# Side-chain substitutions in a nanobody against an Hpt domain

A helical surface that mixes exposed hydrophobic groups with charged ones poses a chemical problem: a binder has to cover the nonpolar patches without stripping water from charges it cannot pair. The target here, an Hpt domain-containing protein from Lachnospiraceae, presents such a surface to a nanobody. All structures are computed, and each change in binding is a prediction rather than a measurement.

Target sequence: MDFLEAMQKIVPDVNRTLCRFSGNQKLWERFVKKFGDDPSYSDLGKAVEENDEEGIERMAHTLKGVAANMGFDPLSEACAKLVSAVRSKKTEEYAEDWTVIQEQHGKIMDVIKDL

Starting nanobody: EVQLVESGGGLVQAGESLRLSCAASGSTIGDHLMGWYRQPPGKQREGVAAILGPSLTWYAESVKGRFAISKANAKNTVYLQMNSLRPEDTAVYYCKVNVDDVDYWGQGTQVTVSS

The two are predicted to dock like this:
Amino acid sequence: MDFLEAMQKIVPDVNRTLCRFSGNQKLWERFVKKFGDDPSYSDLGKAVEENDEEGIERMAHTLKGVAANMGFDPLSEACAKLVSAVRSKKTEEYAEDWTVIQEQHGKIMDVIKDL
Amino acid sequence: EVQLVESGGGLVQAGESLRLSCAASGSTIGDHLMGWYRQPPGKQREGVAAILGPSLTWYAESVKGRFAISKANAKNTVYLQMNSLRPEDTAVYYCKVNVDDVDYWGQGTQVTVSS
């Protein structure tokens, strides 16, 4: 599958994202291929499991930024919701927000694993 | 308005090390895509290293294993550690950040490696 074809499935605005990488598709592709190596997702999962609120906020905020820069806006938005929930002490929302993050992350990983 | 100031360049002997710094003001660089580029004498500017999030890094093949990009969010600063320098590393080095789809560039710092 062509890289840009794959990105159309998981990046709402491919052109805007490519501009963020200065039109350098190969650079964007290299970061996308390494996205699964970023520890933010797994560390977020550990923080949620441990109910470590400082860890949840930190890791969700980090994953939000990584996702946004790569053009994975639905994942970034899901992370932002969890950050907001932690800052507002809405503990009852953490599990659902984490579930949405897992769903969005899984969708991305399913697309990029065969690149 | 984001401003970037590079420092740490200079004249060194082949095999020595330098550490470049890129101090940012006007916005936090935290989760934004940051990169180091260089322009060798008489050549086009080329990408050297990039960092996104806490751990996603990229290096040009010519510098892989010798250069390391890192950042200190508390200091709003990105670093390029350059080890085992070679004469072909001689260039003006620039840092770049992309903030809200706008590229910001530093003024550059000269690195000269004598044999």
């Amino acid at each position: 599958m062509d890289f840009l074809e794959a990105m159309q499935k998981i990046v709402p605005d491919v052109n805007r994202t490519l501009c963020r990488f200065s039109g350098n598709q190969k650079l964007w592709e290299r970061f996308v291929k390494k996205f699964g190596d970023d520890p933010s997702y797994s560390d977020l999962g550990k923080a949620v499991e441990e109910n470590d609120e400082e860890g949840i906020e930190r890791m969700a905020h980090t994953l939000k930024g990584v996702a946004a820069n790569m053009g994975f806006d639905p994942l970034s938005e899901a992370c932002a919701k969890l950050v907001s929930a932690v800052r507002s002490k809405k503990t009852e929302e953490y599990a659902e927000d984490w579930t949405v993050i897992q769903e969005q992350h899984g969708k991305i990983m399913d697309v990029i694993k065969d690149l | 308005e984001v401003q970037l100031v590079e420092s740490g360049g200079g004249l060194v002997q082949a095999g020595e090390s330098l550490r470049l710094s890129c101090a940012a003001s006007g916005s936090t660089i935290g989760d934004h895509l940051m990169g180091w580029y260089r322009q060798p004498p008489g050549k086009q500017r080329e990408g050297v290293a990039a960092i996104l999030g806490p751990s996603l890094t990229w290096y040009a093949e010519s510098v892989k294993g010798r250069f390391a990009i890192s950042k200190a969010n508390a200091k709003n600063t990105v670093y390029l550690q350059m080890n085992s320098l070679r004469p072909e590393d001689t260039a003006v080095y620039y840092c770049k950040v992309n903030v809200d789809d706008v590229d910001y560039w530093g003024q550059g710092t000269q690195v000269t490696v004598s044999s």

Numbering is sequential along each chain, with no antibody scheme. Initially, the nanobody's CDR1 lies against the target's F21, F31, H61, G65 and N69. CDR2 covers the area around the target's F31, while CDR3 meets its R16, R20 and S22.

Every substitution is in the nanobody. Each design is built on and compared with the reference, meaning the best design up to that point.

## Design 1: S55F

S55 in CDR2 forms a hydrogen bond with the target's D38. Replacing it with phenylalanine is predicted to strengthen binding, and this design becomes the reference. F55 gives up the hydrogen bond and rests against the target's P39. Aromatic rings pair well with proline rings, and that contact is probably worth more than an exposed hydrogen bond that water can replace.

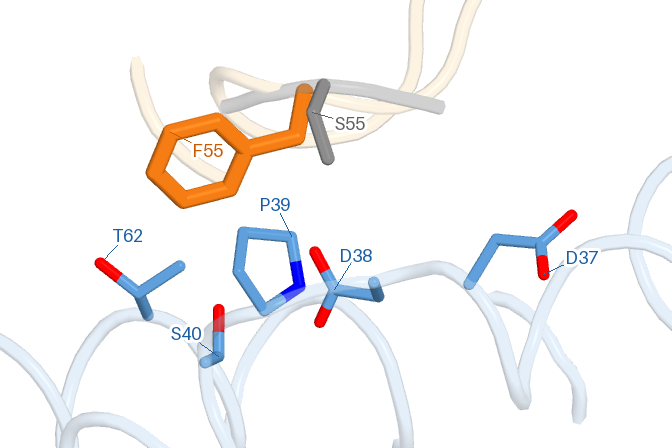
S55F near the target's D38, P39 and T62, with the old side chain gray, the new one orange and target residues blue. Dashes in these pictures mark polar contacts in a single prediction; the text goes by what most predictions agree on, which may be fewer bonds.

## Design 2: L33I

L33 in CDR1 contacts the target's F21 and F31 and makes a backbone hydrogen bond to its N69. With isoleucine, predicted affinity is essentially unchanged, so the reference stands. I33 touches the target's R20, F21 and N69, without the F31 contact or the hydrogen bond. The two isomers seem to make different but equivalent use of the space.

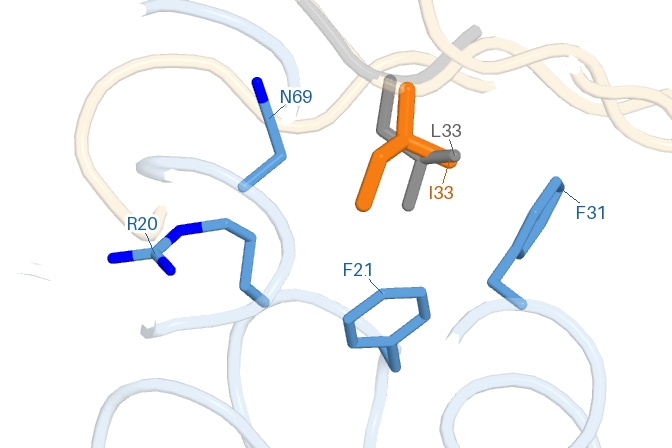
L33I with the target's R20, F21, F31 and N69.

## Design 3: M34V

M34 in CDR1 has no persistent contact with the target. The predicted effect of valine is neutral, and it is not kept. V34 makes no lasting contact either. This position usually faces the nanobody's core, which may explain the indifference.

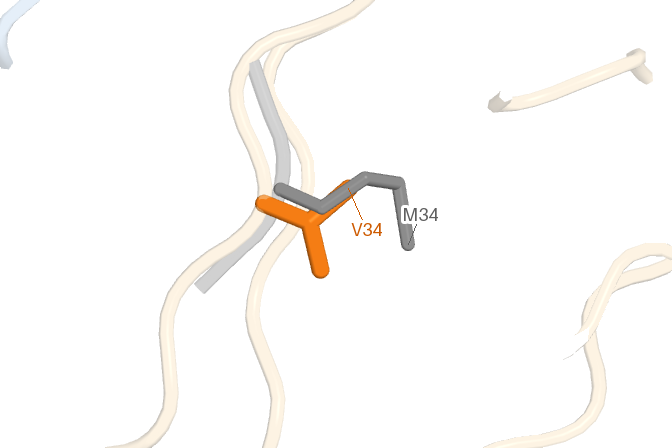
M34V, with no target residue near enough to draw.

## Design 4: W58D

W58 in CDR2 lies against the target's L27, R30 and F31. With aspartate in its place, predicted affinity rises sharply, giving a new reference that carries S55F/W58D.

D58 still touches all three residues and adds salt bridges to the target's R30 and K34. These two positive side chains sit about one helical turn apart, so a single carboxylate can reach both. Pairing their charges is apparently more valuable than covering the area with a large ring.

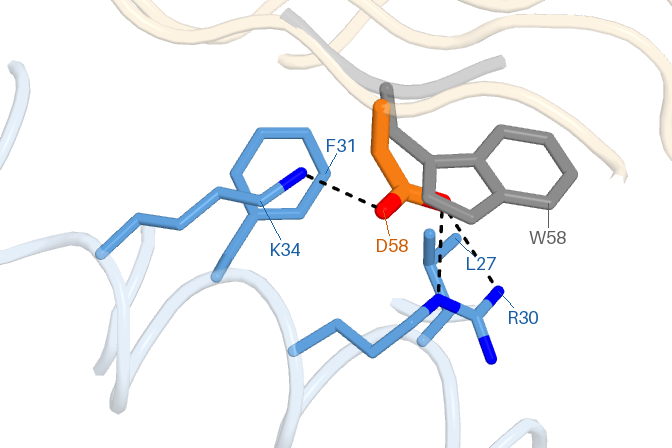
W58D with the target's L27, R30, F31 and K34.

## Design 5: L33I/M34V

The two CDR1 substitutions now come together. In the reference, L33 meets the target's F21, F31 and N69, while M34 stays off the interface. Predicted binding holds level, and neither is adopted. I33 contacts the target's R20 and F21, V34 has no regular partner, and the nanobody's N98 gains a hydrogen bond to the backbone of the target's C19. Gains and losses appear to balance.

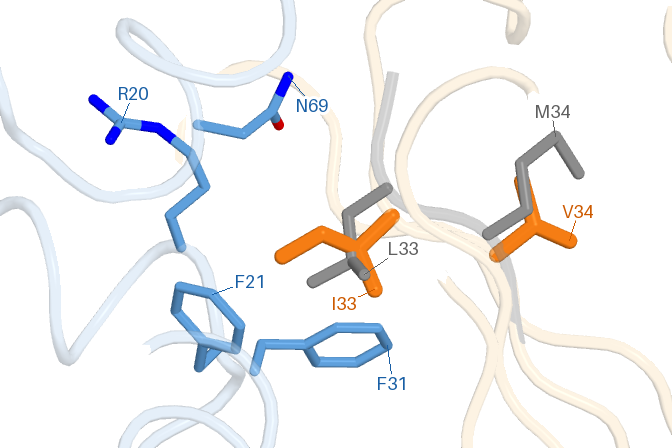
L33I/M34V with the target's R20, F21, F31 and N69.

## Design 6: L56V/T57S

In CDR2, L56 fits against the target's F31, K34 and D38, and T57 makes a backbone hydrogen bond to that same K34. Shortening both is predicted to weaken binding greatly, so the pair is dropped.

The pose shifts. V56 takes over the hydrogen bond, S57 meets the target's F31, and F55 leaves the target's P39 for its F31 and K34. The nanobody also loses contact with the target's T62 through P54, and the hydrogen bond to its N69 through L33. The loop seems to have slipped from its seat, though neither substitution can be singled out.

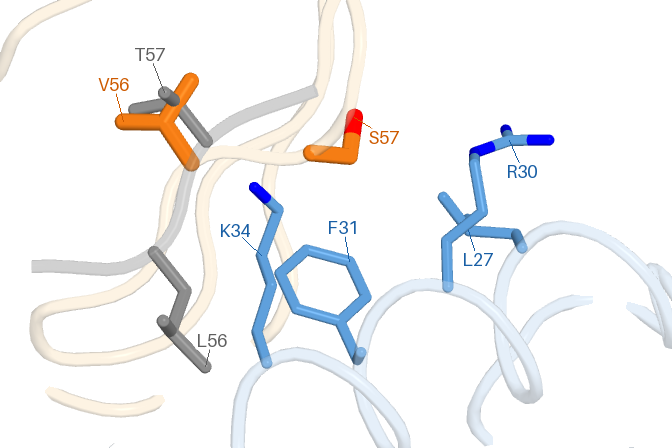
L56V/T57S with the target's L27, R30, F31 and K34, the old binder overlaid on the new pose.

## Design 7: T28S

T28 in CDR1 does not consistently reach the target. Serine leaves predicted affinity about where it was, and the reference is retained. S28 is equally uninvolved, so the missing methyl group presumably has no role at the interface.

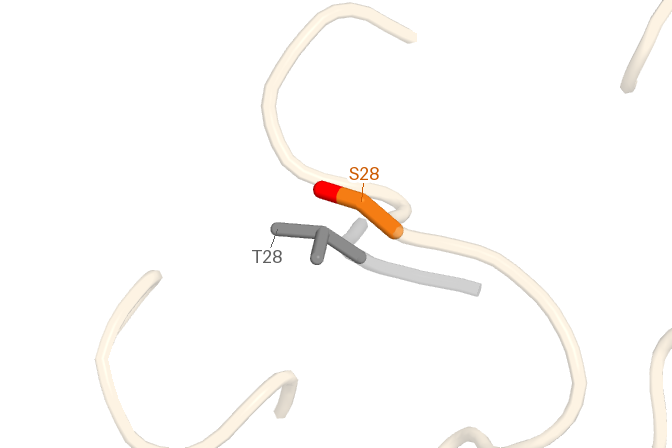
T28S, with no target residue in drawing range.

## Design 8: L56I/D58W

L56 contacts the target's F31, K34 and D38, while D58 bridges its R30 and K34 and touches its L27 and F31. The predicted effect of changing both is strongly negative, and the design is set aside. I56 keeps the leucine's neighbors, but W58 cannot form the salt bridges, and T57 loses its backbone hydrogen bond. Losing the charge pairs is a likely cause, given design 4, although isoleucine may contribute.

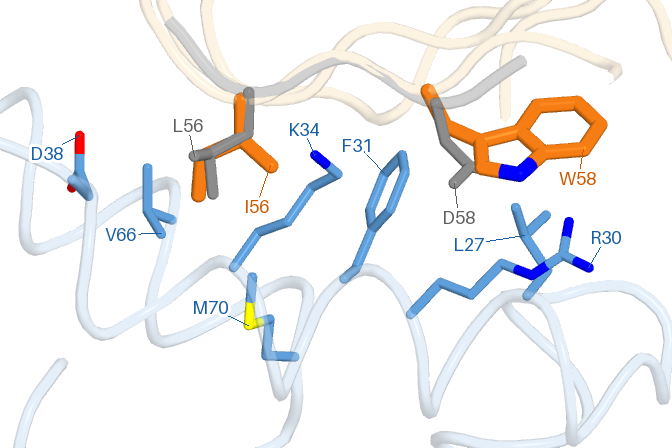
L56I/D58W among the target's L27, R30, F31, K34 and D38.

## Design 9: G30E/L33I

G30 in CDR1 has no stable target contact, and L33 sits against the target's F21 and F31 with a backbone hydrogen bond to its N69. Together, these substitutions are predicted to strengthen binding. Both join S55F/W58D in the new reference.

E30 only grazes the target's H61, while I33 contacts its R20, F21 and N69. The earlier neutral results with L33I hint that glutamate matters, but G30E is never tested alone. The contacts offer no clear explanation for the gain.

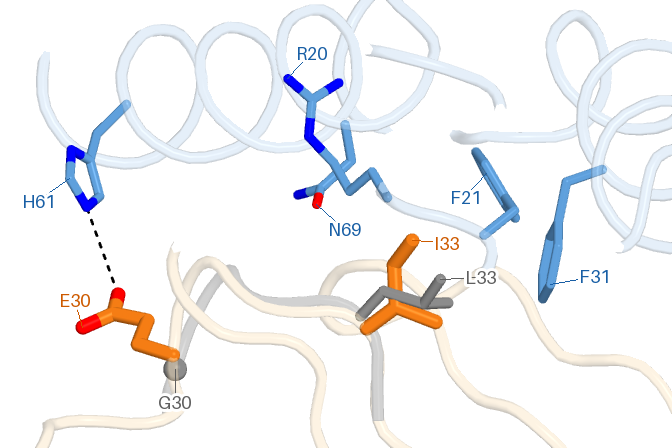
G30E/L33I with the target's R20, F21, F31, H61 and N69.

## Design 10: F55L

In the current reference, F55 touches both P39 and T62 of the target. Predicted affinity falls steeply with leucine, so phenylalanine stays. L55 retains only the proline contact. Hydrophobicity alone seems insufficient here: a broad, flat ring can span two neighbors in a way that neither leucine nor the original serine does.

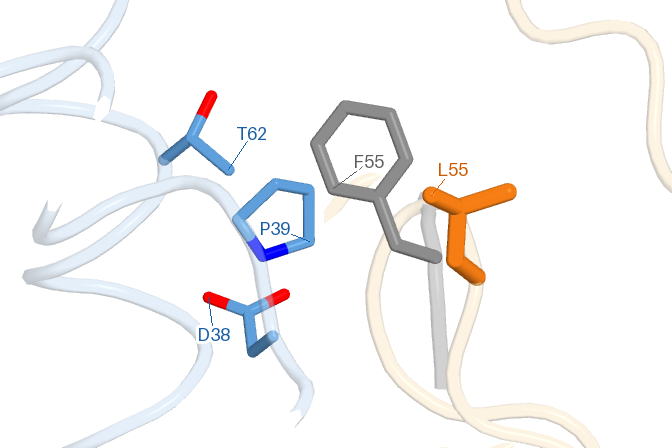
F55L with the target's D38, P39 and T62.

## Design 11: L56I

This design changes only L56, which lies against the target's F31, K34 and D38. Isoleucine is predicted to weaken binding severely and is not retained. I56 loses the lysine contact, and the nanobody's L52 parts from the target's F21. Isoleucine branches next to the backbone, as does the valine in design 6, and that shape probably fits this spot poorly.

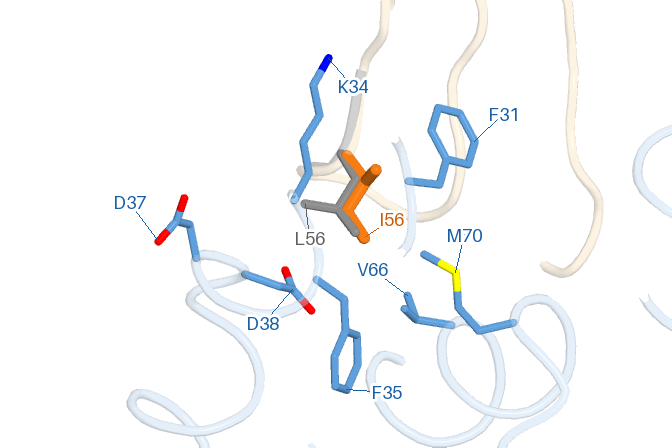
L56I with the target's F31, K34, F35, D38, V66 and M70.

## Design 12: F55L/L56I

F55 covers the target's P39 and T62, and its neighbor L56 meets the target's F31, K34 and D38. Combining the substitutions has a large negative predicted effect, leaving the reference in place. The contacts with the target's T62 and K34 again disappear at these positions. I56 picks up the target's M70, and D101 in CDR3 gains a salt bridge to its R20, but these additions apparently cannot offset the poorer CDR2 fit.

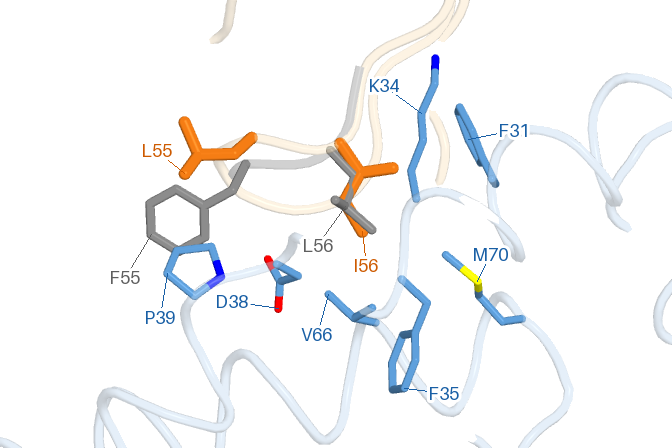
F55L/L56I with the target's F31, K34, D38, P39 and M70.

## Design 13: P54R

P54 in CDR2 rests on the target's T62. With arginine, predicted affinity falls, and proline is kept. R54 hydrogen-bonds to that threonine and contacts the target's R58. CDR1 gains contacts with the target's H61, while L52 loses its F21. Placing two positive charges together, or giving up proline's restraint on the loop, could outweigh the added interactions.

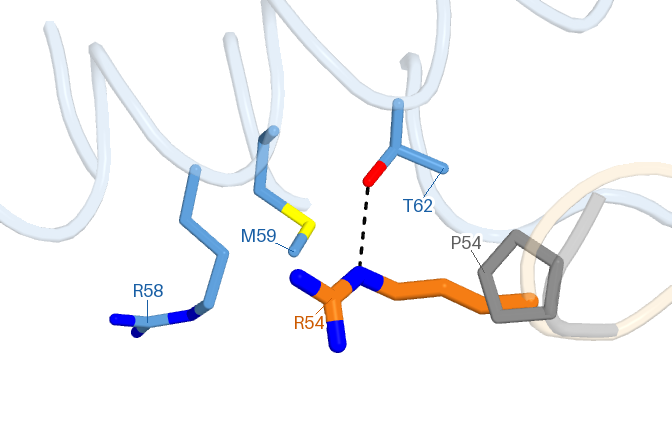
P54R with the target's R58, M59 and T62.

## Design 14: T57M

T57 engages the target's K34 through a backbone hydrogen bond. Methionine makes no appreciable difference to predicted binding and is not carried forward. M57 preserves the bond, which suggests that backbone placement matters more here than the choice between these side chains.

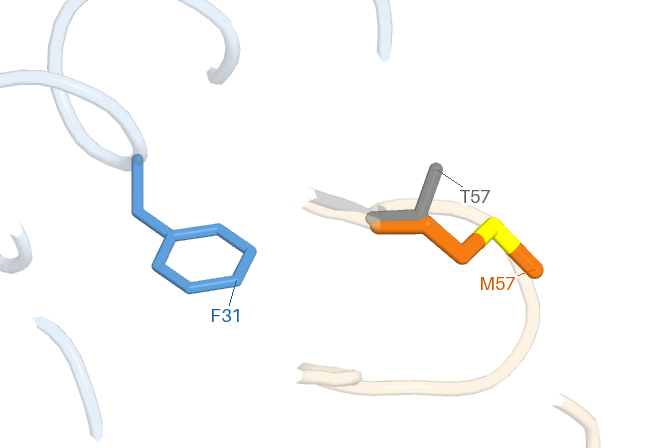
T57M beside the target's F31.

## Design 15: D31Y

D31 in CDR1 makes a backbone hydrogen bond to the target's N69. Tyrosine is predicted to weaken binding, so the reference is unchanged. Y31 keeps that bond, forms another with the target's H61, and lies against its H61, T62 and G65. Meanwhile, L52 loses the target's F21 and V66. The ring may win its contacts at the expense of the fit in the hydrophobic center.

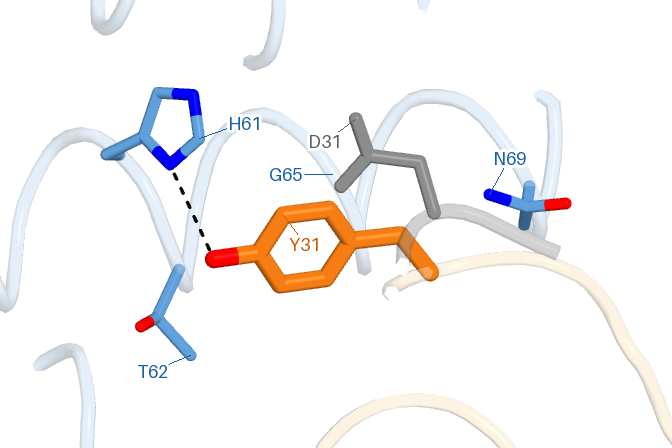
D31Y with the target's H61, T62, G65 and N69.

## Design 16: I33Y

I33 sits among the target's R20, F21 and N69. On substitution with tyrosine, predicted affinity drops a long way, and isoleucine remains. Y33 contacts the target's F21, L27 and F31 and makes a backbone hydrogen bond to its N69, while D101 gains a salt bridge to its R20. These contacts do not explain the loss. Since leucine and isoleucine both work, tyrosine may be too bulky, or its hydroxyl poorly suited to the nonpolar surroundings.

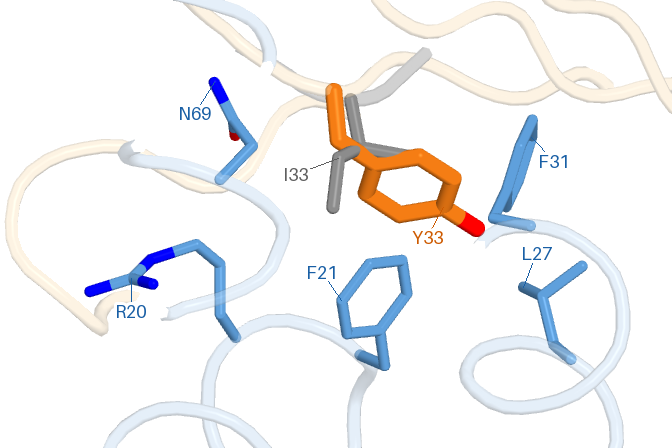
I33Y with the target's R20, F21, L27, F31 and N69.

## Design 17: D58W

D58 touches the target's L27, R30 and F31 and forms salt bridges with its R30 and K34. Restoring tryptophan alone has a strongly negative predicted effect, so aspartate is retained. W58 contacts only the target's L27 and R30, and both salt bridges vanish. This mirrors design 4 in a different background and supports charge pairing as the explanation.

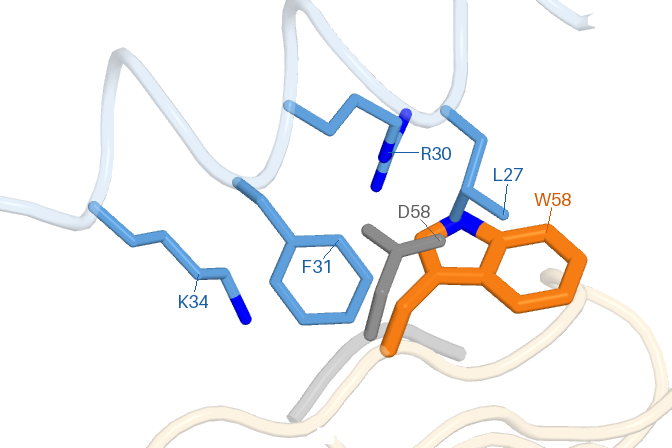
D58W with the target's L27, R30, F31 and K34.

## Design 18: T57W/N98Y

T57 has its backbone hydrogen bond to the target's K34, and N98 in CDR3 leans against the target's R20. The two aromatic substitutions are predicted to weaken binding substantially, and neither is kept. W57 maintains the bond and Y98 reaches the target's C19 as well as R20, but the nanobody's D103 loses its hydrogen bond to the target's S22. Crowding around CDR3 is plausible, although the cost cannot be assigned to either substitution.

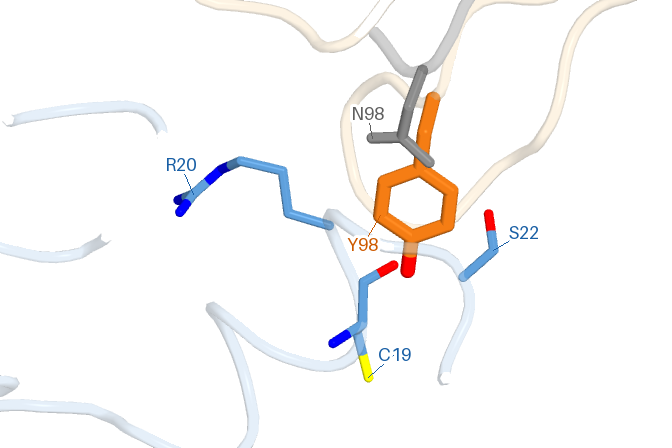
N98Y with the target's C19, R20 and S22.

## Design 19: L52A

L52 in CDR2 nestles among the target's F21, F31, V66, N69 and M70. Cutting it back to alanine lowers predicted affinity, and the reference holds. A52 keeps the F31 contact and makes a backbone hydrogen bond to N69, while the nanobody's D31 loses its own bond to that asparagine. A methyl group probably leaves much of this hydrophobic patch unfilled.

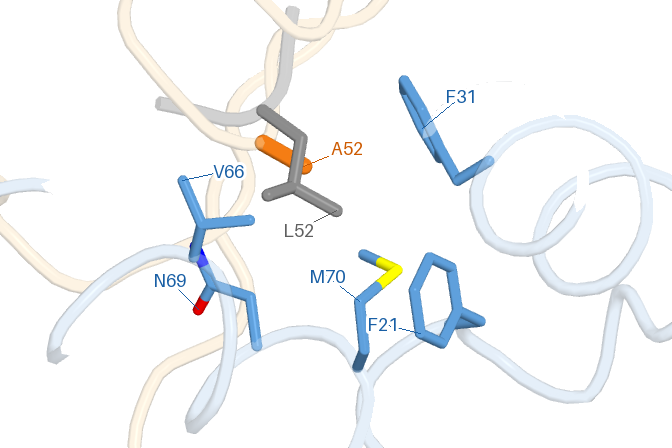
L52A with the target's F21, F31, V66, N69 and M70.

## The best design overall

Design 9, carrying G30E/L33I/S55F/W58D, is the best of the series. Its predicted binding is much stronger than that of the starting nanobody, and its interface is modelled with confidence.

Final nanobody: EVQLVESGGGLVQAGESLRLSCAASGSTIEDHIMGWYRQPPGKQREGVAAILGPFLTDYAESVKGRFAISKANAKNTVYLQMNSLRPEDTAVYYCKVNVDDVDYWGQGTQVTVSS

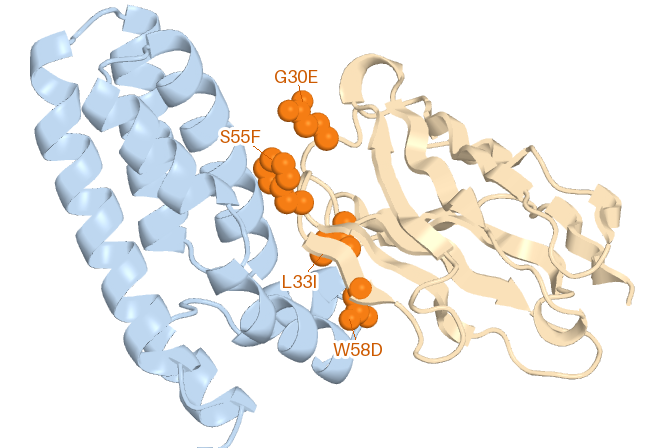
The final complex, with the target pale blue, the nanobody pale orange and side chains that differ from the start shown as orange spheres.

## What this target wants from a binder

The predictions favor an interface carried mainly by CDR2. They call for aspartate at 58 to pair with the target's R30 and K34, and phenylalanine at 55 to span its P39 and T62. Leucine is preferred at 52, in the hydrophobic patch, and at 56, against the target's F31, K34 and D38. Proline suits 54, while 57 contributes a backbone hydrogen bond and accepts threonine or methionine.

In CDR1, the predictions favor a medium-sized aliphatic residue at 33 and aspartate over tyrosine at 31. Glutamate at 30 is supported only in combination with L33I. CDR3 supplies a polar edge, with D101 pairing with the target's R16, and K96 and D103 hydrogen-bonding to its S22, though these residues are not varied.

The choices to avoid are tryptophan at 58, isoleucine at 56, leucine at 55, arginine at 54, alanine at 52 and tyrosine at 31 or 33, along with the pairs L56V/T57S and T57W/N98Y. Several of these add contacts yet lower predicted affinity, so matching the local charge and shape is a better guide than covering more surface.